Scientist: The target is a DUF6968 family protein from Devosia, possibly a single domain of it: MQGDGFWECAFEIHWPEGIKSFRARGFDSVQATYLAMQNIAVHLYASQYHAKGKLRWGEPGMGYGFPMPVVGYDSLIGEDRIAQVPE

The starting antibody Fv has these heavy (HC) and light (LC) chains: VH: QVQLQQSGAELAKPGASVNLSCKASGYTFTNLYIHWVKQRPGQGLEWIGYIYPKYGWESYNQQFKDKATLTADKSSSTAYMQLSRLTYEDSSVYYCARSEISSIYIPLSKLVWGTGTTVTVSS VL: DVLMTQIPLSLPVSLGDQASISCRSSQNLEHSDGNNYLEWYLQKPGQSPKLLIYKASNRESGVPDRFSGSGSGTDFTLKISRVEAEDLGVYYCFQLSLNGATFGSGTKLEIK

Here is the predicted structure of the unmutated complex.
Amino acid sequence: MQGDGFWECAFEIHWPEGIKSFRARGFDSVQATYLAMQNIAVHLYASQYHAKGKLRWGEPGMGYGFPMPVVGYDSLIGEDRIAQVPE
Amino acid sequence: QVQLQQSGAELAKPGASVNLSCKASGYTFTNLYIHWVKQRPGQGLEWIGYIYPKYGWESYNQQFKDKATLTADKSSSTAYMQLSRLTYEDSSVYYCARSEISSIYIPLSKLVWGTGTTVTVSS
Amino acid sequence: DVLMTQIPLSLPVSLGDQASISCRSSQNLEHSDGNNYLEWYLQKPGQSPKLLIYKASNRESGVPDRFSGSGSGTDFTLKISRVEAEDLGVYYCFQLSLNGATFGSGTKLEIK
Repeated sequence: MQGDGFWECAFEIHWPEGIKSFRARGFDSVQATYLAMQNIAVHLYASQYHAKGKLRWGEPGMGYGFPMPVVGYDSLIGEDRIAQVPE
Repeated sequence: QVQLQQSGAELAKPGASVNLSCKASGYTFTNLYIHWVKQRPGQGLEWIGYIYPKYGWESYNQQFKDKATLTADKSSSTAYMQLSRLTYEDSSVYYCARSEISSIYIPLSKLVWGTGTTVTVSS
Repeated sequence: DVLMTQIPLSLPVSLGDQASISCRSSQNLEHSDGNNYLEWYLQKPGQSPKLLIYKASNRESGVPDRFSGSGSGTDFTLKISRVEAEDLGVYYCFQLSLNGATFGSGTKLEIK
């Protein structure tokens, strides 16, 4: 979506307790989408479902496939960590 | 030490839009969550949404997602809320507030409130 | 959305009384870090709300020790051991997470 010199990427997270709606705003459509994916990663890792090991993509503990902001790298697990954290 | 200065009172007609501003003075604007809260005369507080200027992340109360649009201008350290398609029910005091961050996972705690902006919708 | 049920809505007291205000959330407020992100605010007439308690039980700097917060999960309580005139106003509980925030409906603390 495009606004006054900015792009928005809207997304929903369908939690068991309800649907939550979010937006990420960026300079262009690629940046807005990337910022939205980073926001998704932060939401997933912050969730009680992640903390309790109840959240998975495929096998438990493998991460979820979304880019994380650098400040969150220490929290990454499984494939998320391998893919994003430098050795 | 971050102080929030809100714009002055607004008078608008039904169907119009208004833009409210919330200027942060002091420390780093971009690393704060800026919240907006509605309070009708004699009524309780209703959370509208937040914006995290550093990453452009926005979250809205479902009841306000088609009423309010949150933006931020990092160069002027100012957050904005546009209220659209005004009705008499939008007449309220609107507060901005900031939350401190100890982690990107938590847009939390210890809100520091601005002074409020009164919006009056009247024909 | 998280619903915050606050009881009572009005609490008439005499000065010196103990006051107790209850707040129940529709969802467990414990964050993955083990903290319960539940706050209490006091709003006096004509003023912005002021923070009293954060993380369910921690007093903000400058808040008198007659205020105490307790609880976890879904049930939380604010107590005032001896109500003073300066404590009168409307109390709100407040939950905040990345998913959003909710205020309770408010409890008006007033003189009988």

Numbering runs sequentially along each chain. Where does the antibody sit?

Colleague: Across a target strand spanning K20 to R25 and a neighboring helical face. HC G56 and E58 make backbone hydrogen bonds to the strand, HC W57 lies against target Q38, N39, V42 and P69, and CDR-H3 reaches toward target M68 and V71. Every structure and binding effect here is computed, not measured.

Scientist: How would you rate the mutant with HC G56S, S59I and I104L, plus LC N99Y?

Colleague: Very harmful, by prediction. Originally HC G56 bonds to target R25, HC S59 touches target F22, HC I104 meets target V42, P69 and V71, and LC N99 rests on target K20. The mutant has no reliable placement, so contacts cannot explain the loss. The start remains the running best.

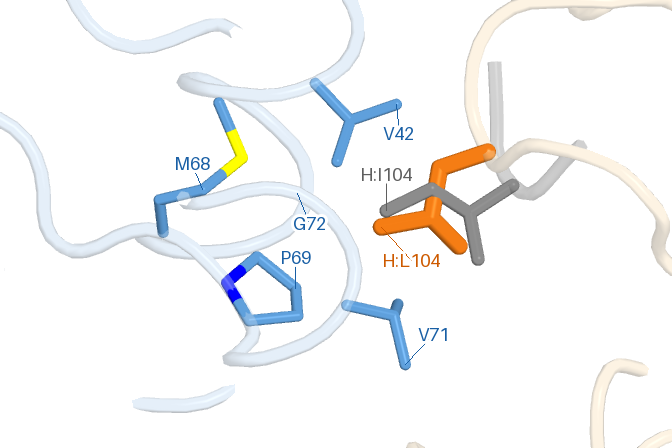
HC I104L near target V42, P69 and V71, with the old side chain gray, the new one orange and target residues blue. The close-ups each come from a single predicted structure, whose polar contacts are dashed; the text goes by what most predictions agree on, which may be fewer bonds.

Scientist: Do HC Y55M, E58M and Y105L with LC L98D strengthen or weaken the complex?

Colleague: They strengthen it in the model, and this becomes the running best. HC M58 gives up a salt bridge to target R25 but keeps its backbone bond and removes a negative charge near target E8. LC D98 hydrogen-bonds to target H43, which leucine only grazed. HC L105 trades tyrosine's broad contacts for target P69 and V71, while HC I104 shifts to target Y45 and M68. HC M55 loses target L35. Charge relief and the new bond may help, but neither is tested alone.

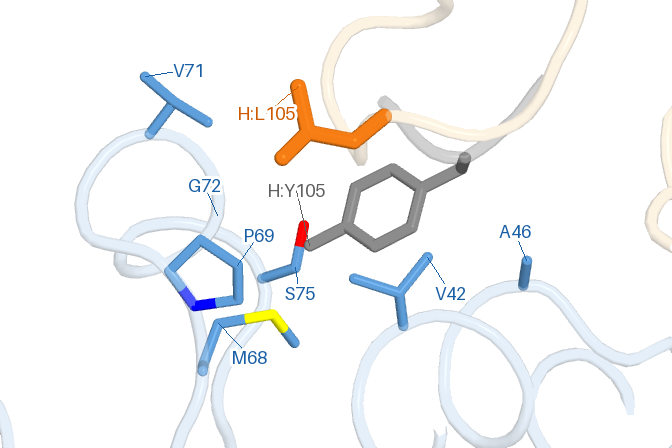
HC Y105L among target V42, M68, P69, V71 and S75.

Scientist: Do HC I51L, I104L and I106G with LC H31G leave binding unchanged?

Colleague: No, predicted binding goes down. Glycine at HC 106 removes the side chain covering target V42 and A46, a plausible cost. HC L104 moves from target Y45 and M68 to V42, P69 and V71. The other two edits erase only faint contacts.

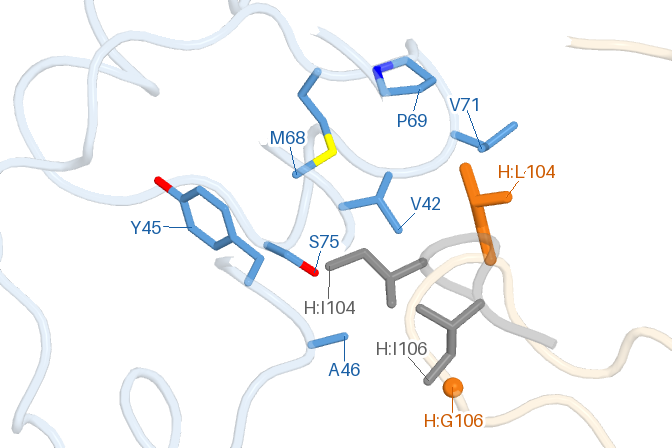
HC I104L and I106G near target V42, Y45, A46 and M68.

Scientist: Is the mutant with HC W57K and LC D98Y predicted to bind less well than the running best?

Colleague: Yes, much weaker binding is predicted, with no dependable pose. HC W57 covers a broad patch and hydrogen-bonds to the backbone of target L35, a role that a thin, charged lysine probably cannot fill. LC D98, the partner of target H43, goes too, so either edit could be responsible.

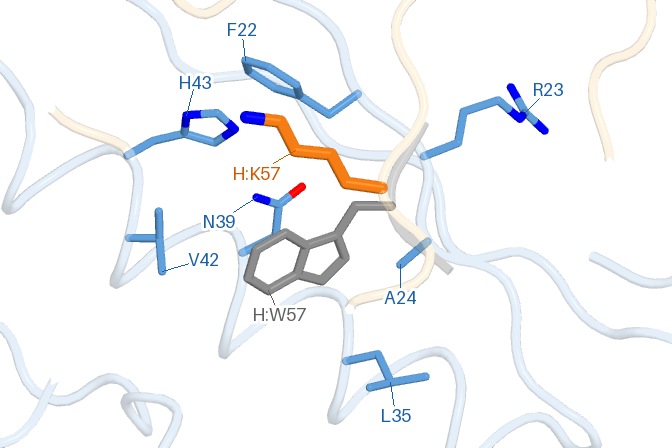
HC W57K, laid onto the earlier design's pose, near target L35, N39 and V42.

Scientist: If a mutant carried HC G56R and I104V with LC S32D and D98L, would it lose grip?

Colleague: Yes, its modelled grip loosens. HC R56 keeps the backbone bond and adds packing on target R25 and F27, and LC D32 settles against target A51. However, the shorter HC V104 loses target Y45 and M68, and LC L98 touches target H43 without hydrogen-bonding. Those losses may outweigh the gains.

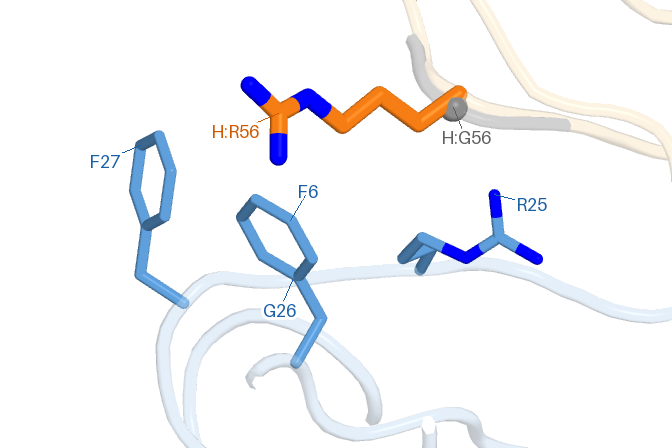
HC G56R beside target R25 and F27.

Scientist: What is your rating for HC G56D, M58E and S103G with LC N99D?

Colleague: Most likely very harmful. HC D56 keeps the backbone bond to target R25, and HC E58 regains its salt bridge there. But both add negative charge in the region of target E8, and LC D99 lands near target E17, so repulsion is one possibility. HC G103 alters only a marginal contact.

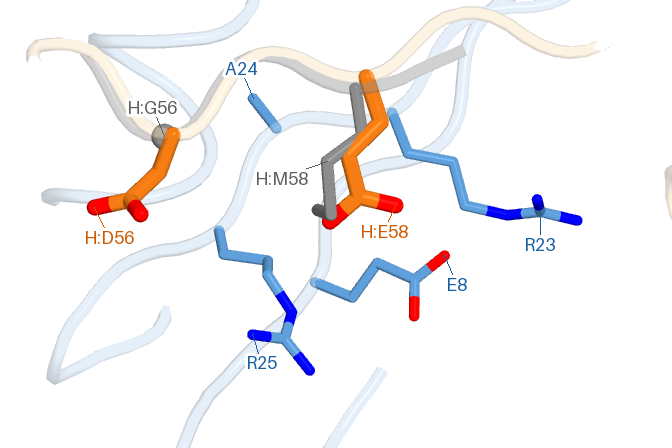
HC M58E and G56D near target E8, R23 and R25.

Scientist: Is the complex stronger or weaker with HC Y50W and L105R?

Colleague: Much weaker, as computed. HC R105 hydrogen-bonds to target H50 and S75 but abandons the nonpolar P69 and V71, and HC M55 also loses target P69. Polar bonds may be poor compensation for that packing. HC W50, like the tyrosine, hardly reaches the target.

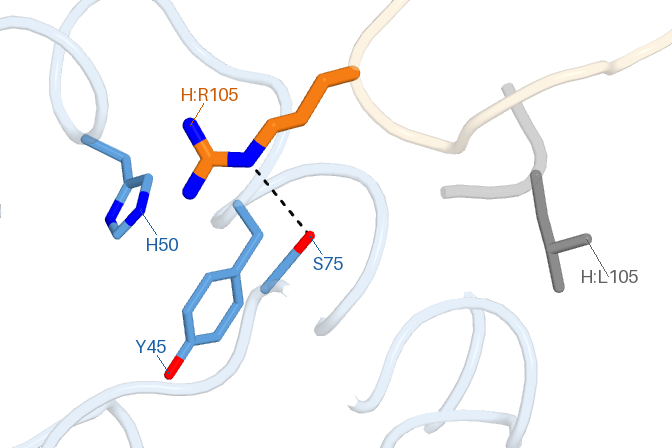
HC L105R near target Y45, H50 and S75, with the old binder laid onto the new pose.

Scientist: Does binding stay the same with HC M55Y and LC N99D?

Colleague: No, predicted binding goes up, giving a new running best. The restored tyrosine spans target L35 and P69, where methionine reached only P69. LC D99 keeps asparagine's contacts with target K20 and F22, and its neighbor LC D98 forms a salt bridge with that lysine. Wider packing and complementary charge could both contribute.

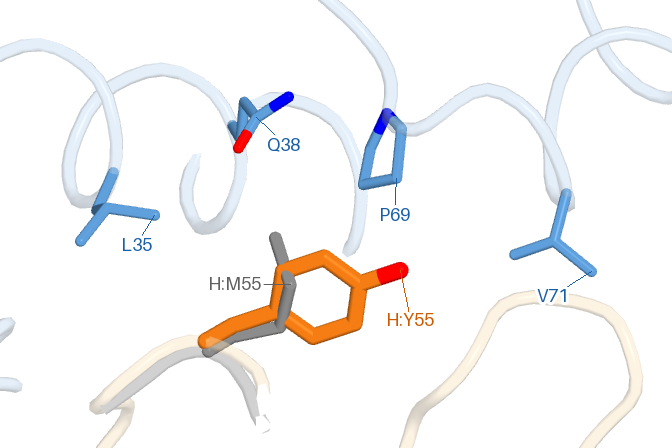
HC M55Y near target L35, Q38 and P69.

Scientist: Should we expect poorer binding from HC I51P, Y55F and S103A with LC D98N?

Colleague: Yes, far poorer binding is expected. Neutral LC N98 loses target K20 and H43, touching A46 instead, and HC F55 loses target L35. HC 51 and 103 had little contact to give up, though proline may distort the base of CDR-H2.

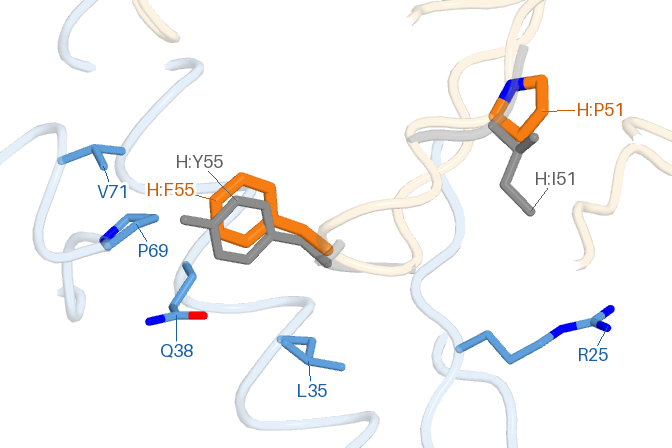
HC Y55F and I51P near target R25, L35 and P69.

Scientist: Would HC I104V with L105F loosen the antibody's grip?

Colleague: Yes, in the prediction. Valine is one carbon shorter and merely brushes the target, where isoleucine lay against its Y45, A46 and M68. HC F105 keeps target V71 and exchanges P69 for V42. The nonpolar face seems less well filled.

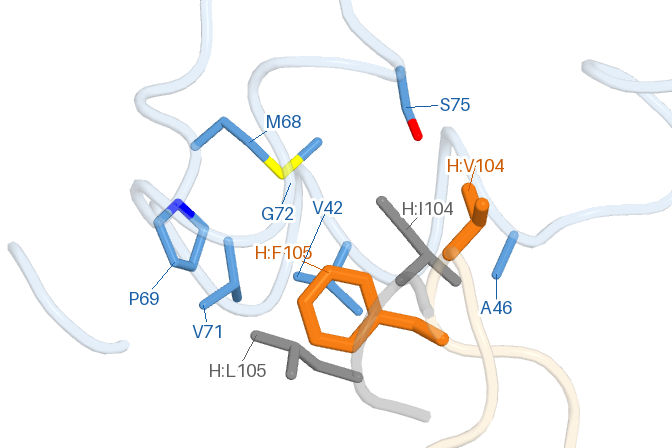
HC I104V and L105F near target V42, A46, M68 and V71.

Scientist: How does HC L105F rate alongside LC D99Y?

Colleague: Harmful, most likely. Phenylalanine now spreads over target Y45, A46 and M68, while HC I104 moves off them toward target V42 and P69. The two side chains appear to compete for one patch. LC Y99 gains a hydrogen bond to target E17 but leaves F22 and removes a negative charge near K20.

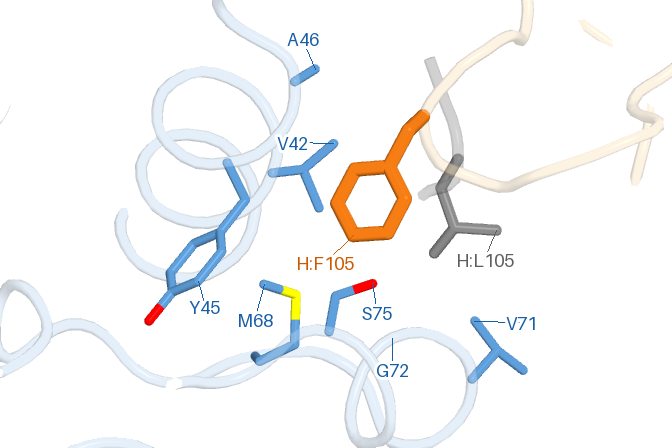
HC L105F among target V42, Y45, A46 and M68.

Scientist: Do HC Y55K and L105V strengthen the complex or weaken it?

Colleague: They are predicted to weaken it greatly, and no convincing pose emerges. Both original side chains lean on target P69, so putting a charge at one position and shortening the other may undermine that patch from both sides.

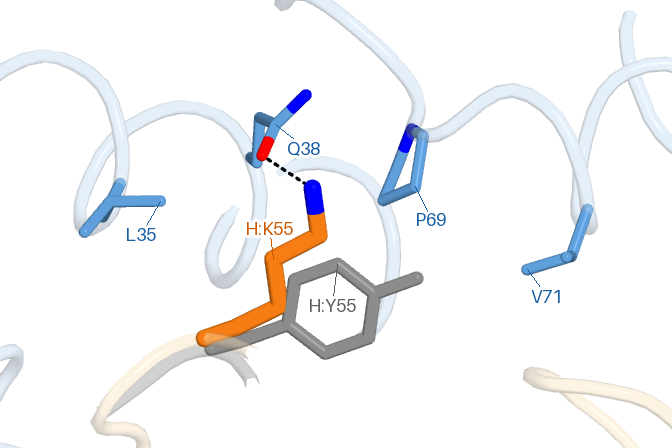
HC Y55K near target L35 and P69.

Scientist: Is binding unchanged by HC Y55S and S59T with LC S32D and D99S?

Colleague: No, computed binding falls sharply. Serine at HC 55 looks too small to span target L35 and P69. LC S99 keeps target K20 but loses F22. HC T59 adds a backbone bond to target S21, and LC D32 meets target A51 and K52, apparently without making up the difference.

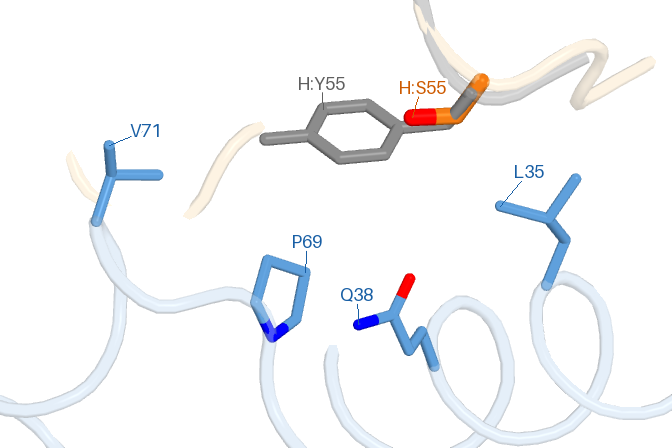
HC Y55S near target L35, Q38 and P69.

Scientist: Is weaker binding predicted for HC Y50R and S59Q with LC H31K and S32L?

Colleague: Yes, weaker binding is expected. All four positions start with only glancing contacts. HC Q59 gains packing on target F22 and LC L32 on target A51, while the two new positive side chains find no steady partner. The salt bridge to target K20 passes from LC D98 to D99, and LC D98 stops packing on target H43, so the cost may be indirect.

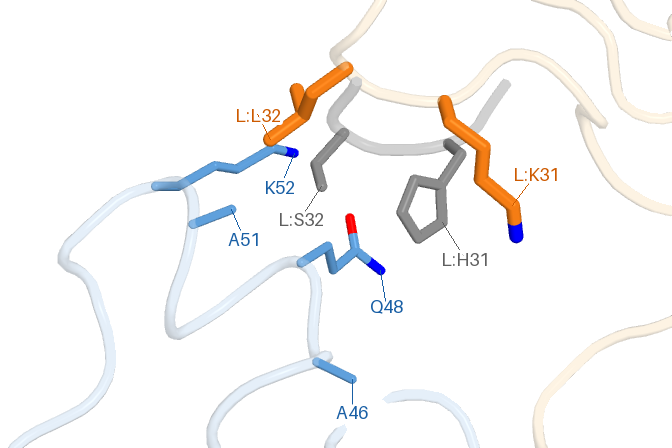
LC S32L and H31K near target A46, A51 and K52.

Scientist: With HC Y55W, G56R and I106L plus LC D99R, would the grip slacken?

Colleague: Yes, the predicted grip is far looser. HC W55 keeps target L35 but loses P69, and HC R56 lays a positive side chain against target R25. HC L106 widens its contacts from target A46 to V42 and H43. LC R99 pairs with target E17, but LC D98 loses its bonds to target K20 and H43, perhaps the larger effect.

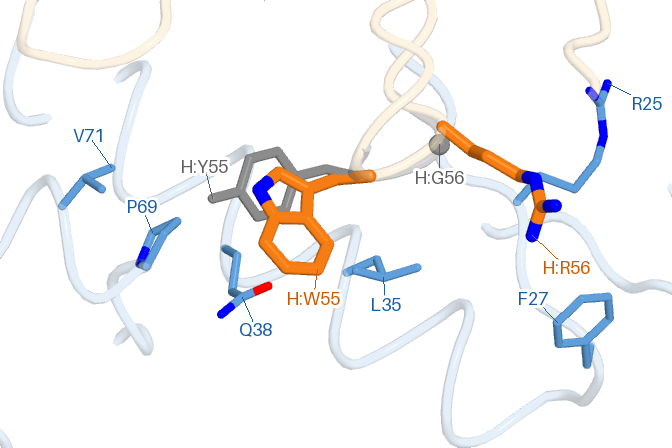
HC Y55W and G56R near target R25, L35 and P69.

Scientist: How would you rate HC Y50F with I51R?

Colleague: Very harmful, according to the model. HC R51 replaces a faint nonpolar contact with a like charge near target R25, and HC F50 loses tyrosine's light touch on target F22 and H43. HC I104 also leaves its patch, with HC L105 taking over target Y45 and A46. Repulsion or disturbed loop support could explain it.

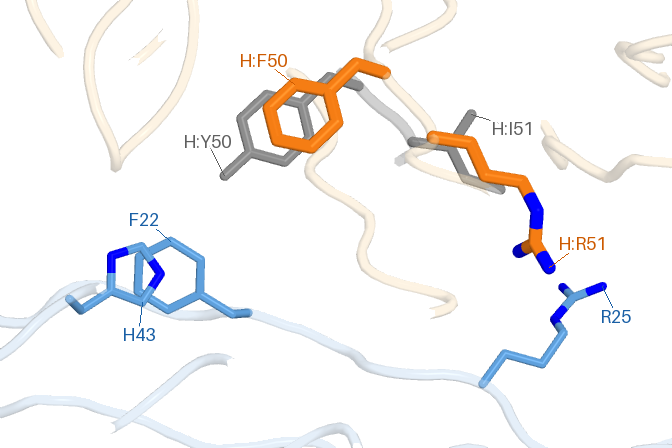
HC I51R and Y50F near target F22, R25 and H43.

Scientist: Which design comes out best overall?

Colleague: The one carrying HC E58M and Y105L with LC L98D and N99D, its HC Y55 restored. It has a confidently modelled interface and is predicted to bind far better than the start.

Its sequences are: VH: QVQLQQSGAELAKPGASVNLSCKASGYTFTNLYIHWVKQRPGQGLEWIGYIYPKYGWMSYNQQFKDKATLTADKSSSTAYMQLSRLTYEDSSVYYCARSEISSILIPLSKLVWGTGTTVTVSS VL: DVLMTQIPLSLPVSLGDQASISCRSSQNLEHSDGNNYLEWYLQKPGQSPKLLIYKASNRESGVPDRFSGSGSGTDFTLKISRVEAEDLGVYYCFQLSDDGATFGSGTKLEIK

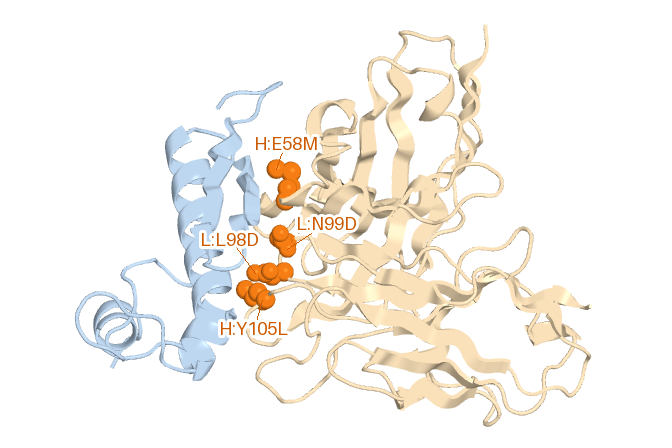
The whole final complex, with the target pale blue, the binder pale orange and side chains that differ from the start as orange spheres.

Scientist: So what does this target want from a binder?

Colleague: Along the strand, the predictions favor backbone pairing with target R23 and R25, through glycine at HC 56 and an uncharged methionine at HC 58. On the nonpolar face, they favor tyrosine at HC 55 bridging target L35 and P69, tryptophan at HC 57, and isoleucine, leucine and isoleucine at HC 104 to 106, covering target Y45, A46, M68, P69 and V71. Near target K20 and H43, they favor aspartates at LC 98 and 99.

They disfavor charges on the nonpolar patch, side chains smaller than those at HC 104 to 106, arginine beside target R25, and peripheral contacts gained at the expense of central ones. Since the edits always come in groups, each single-position preference remains an inference.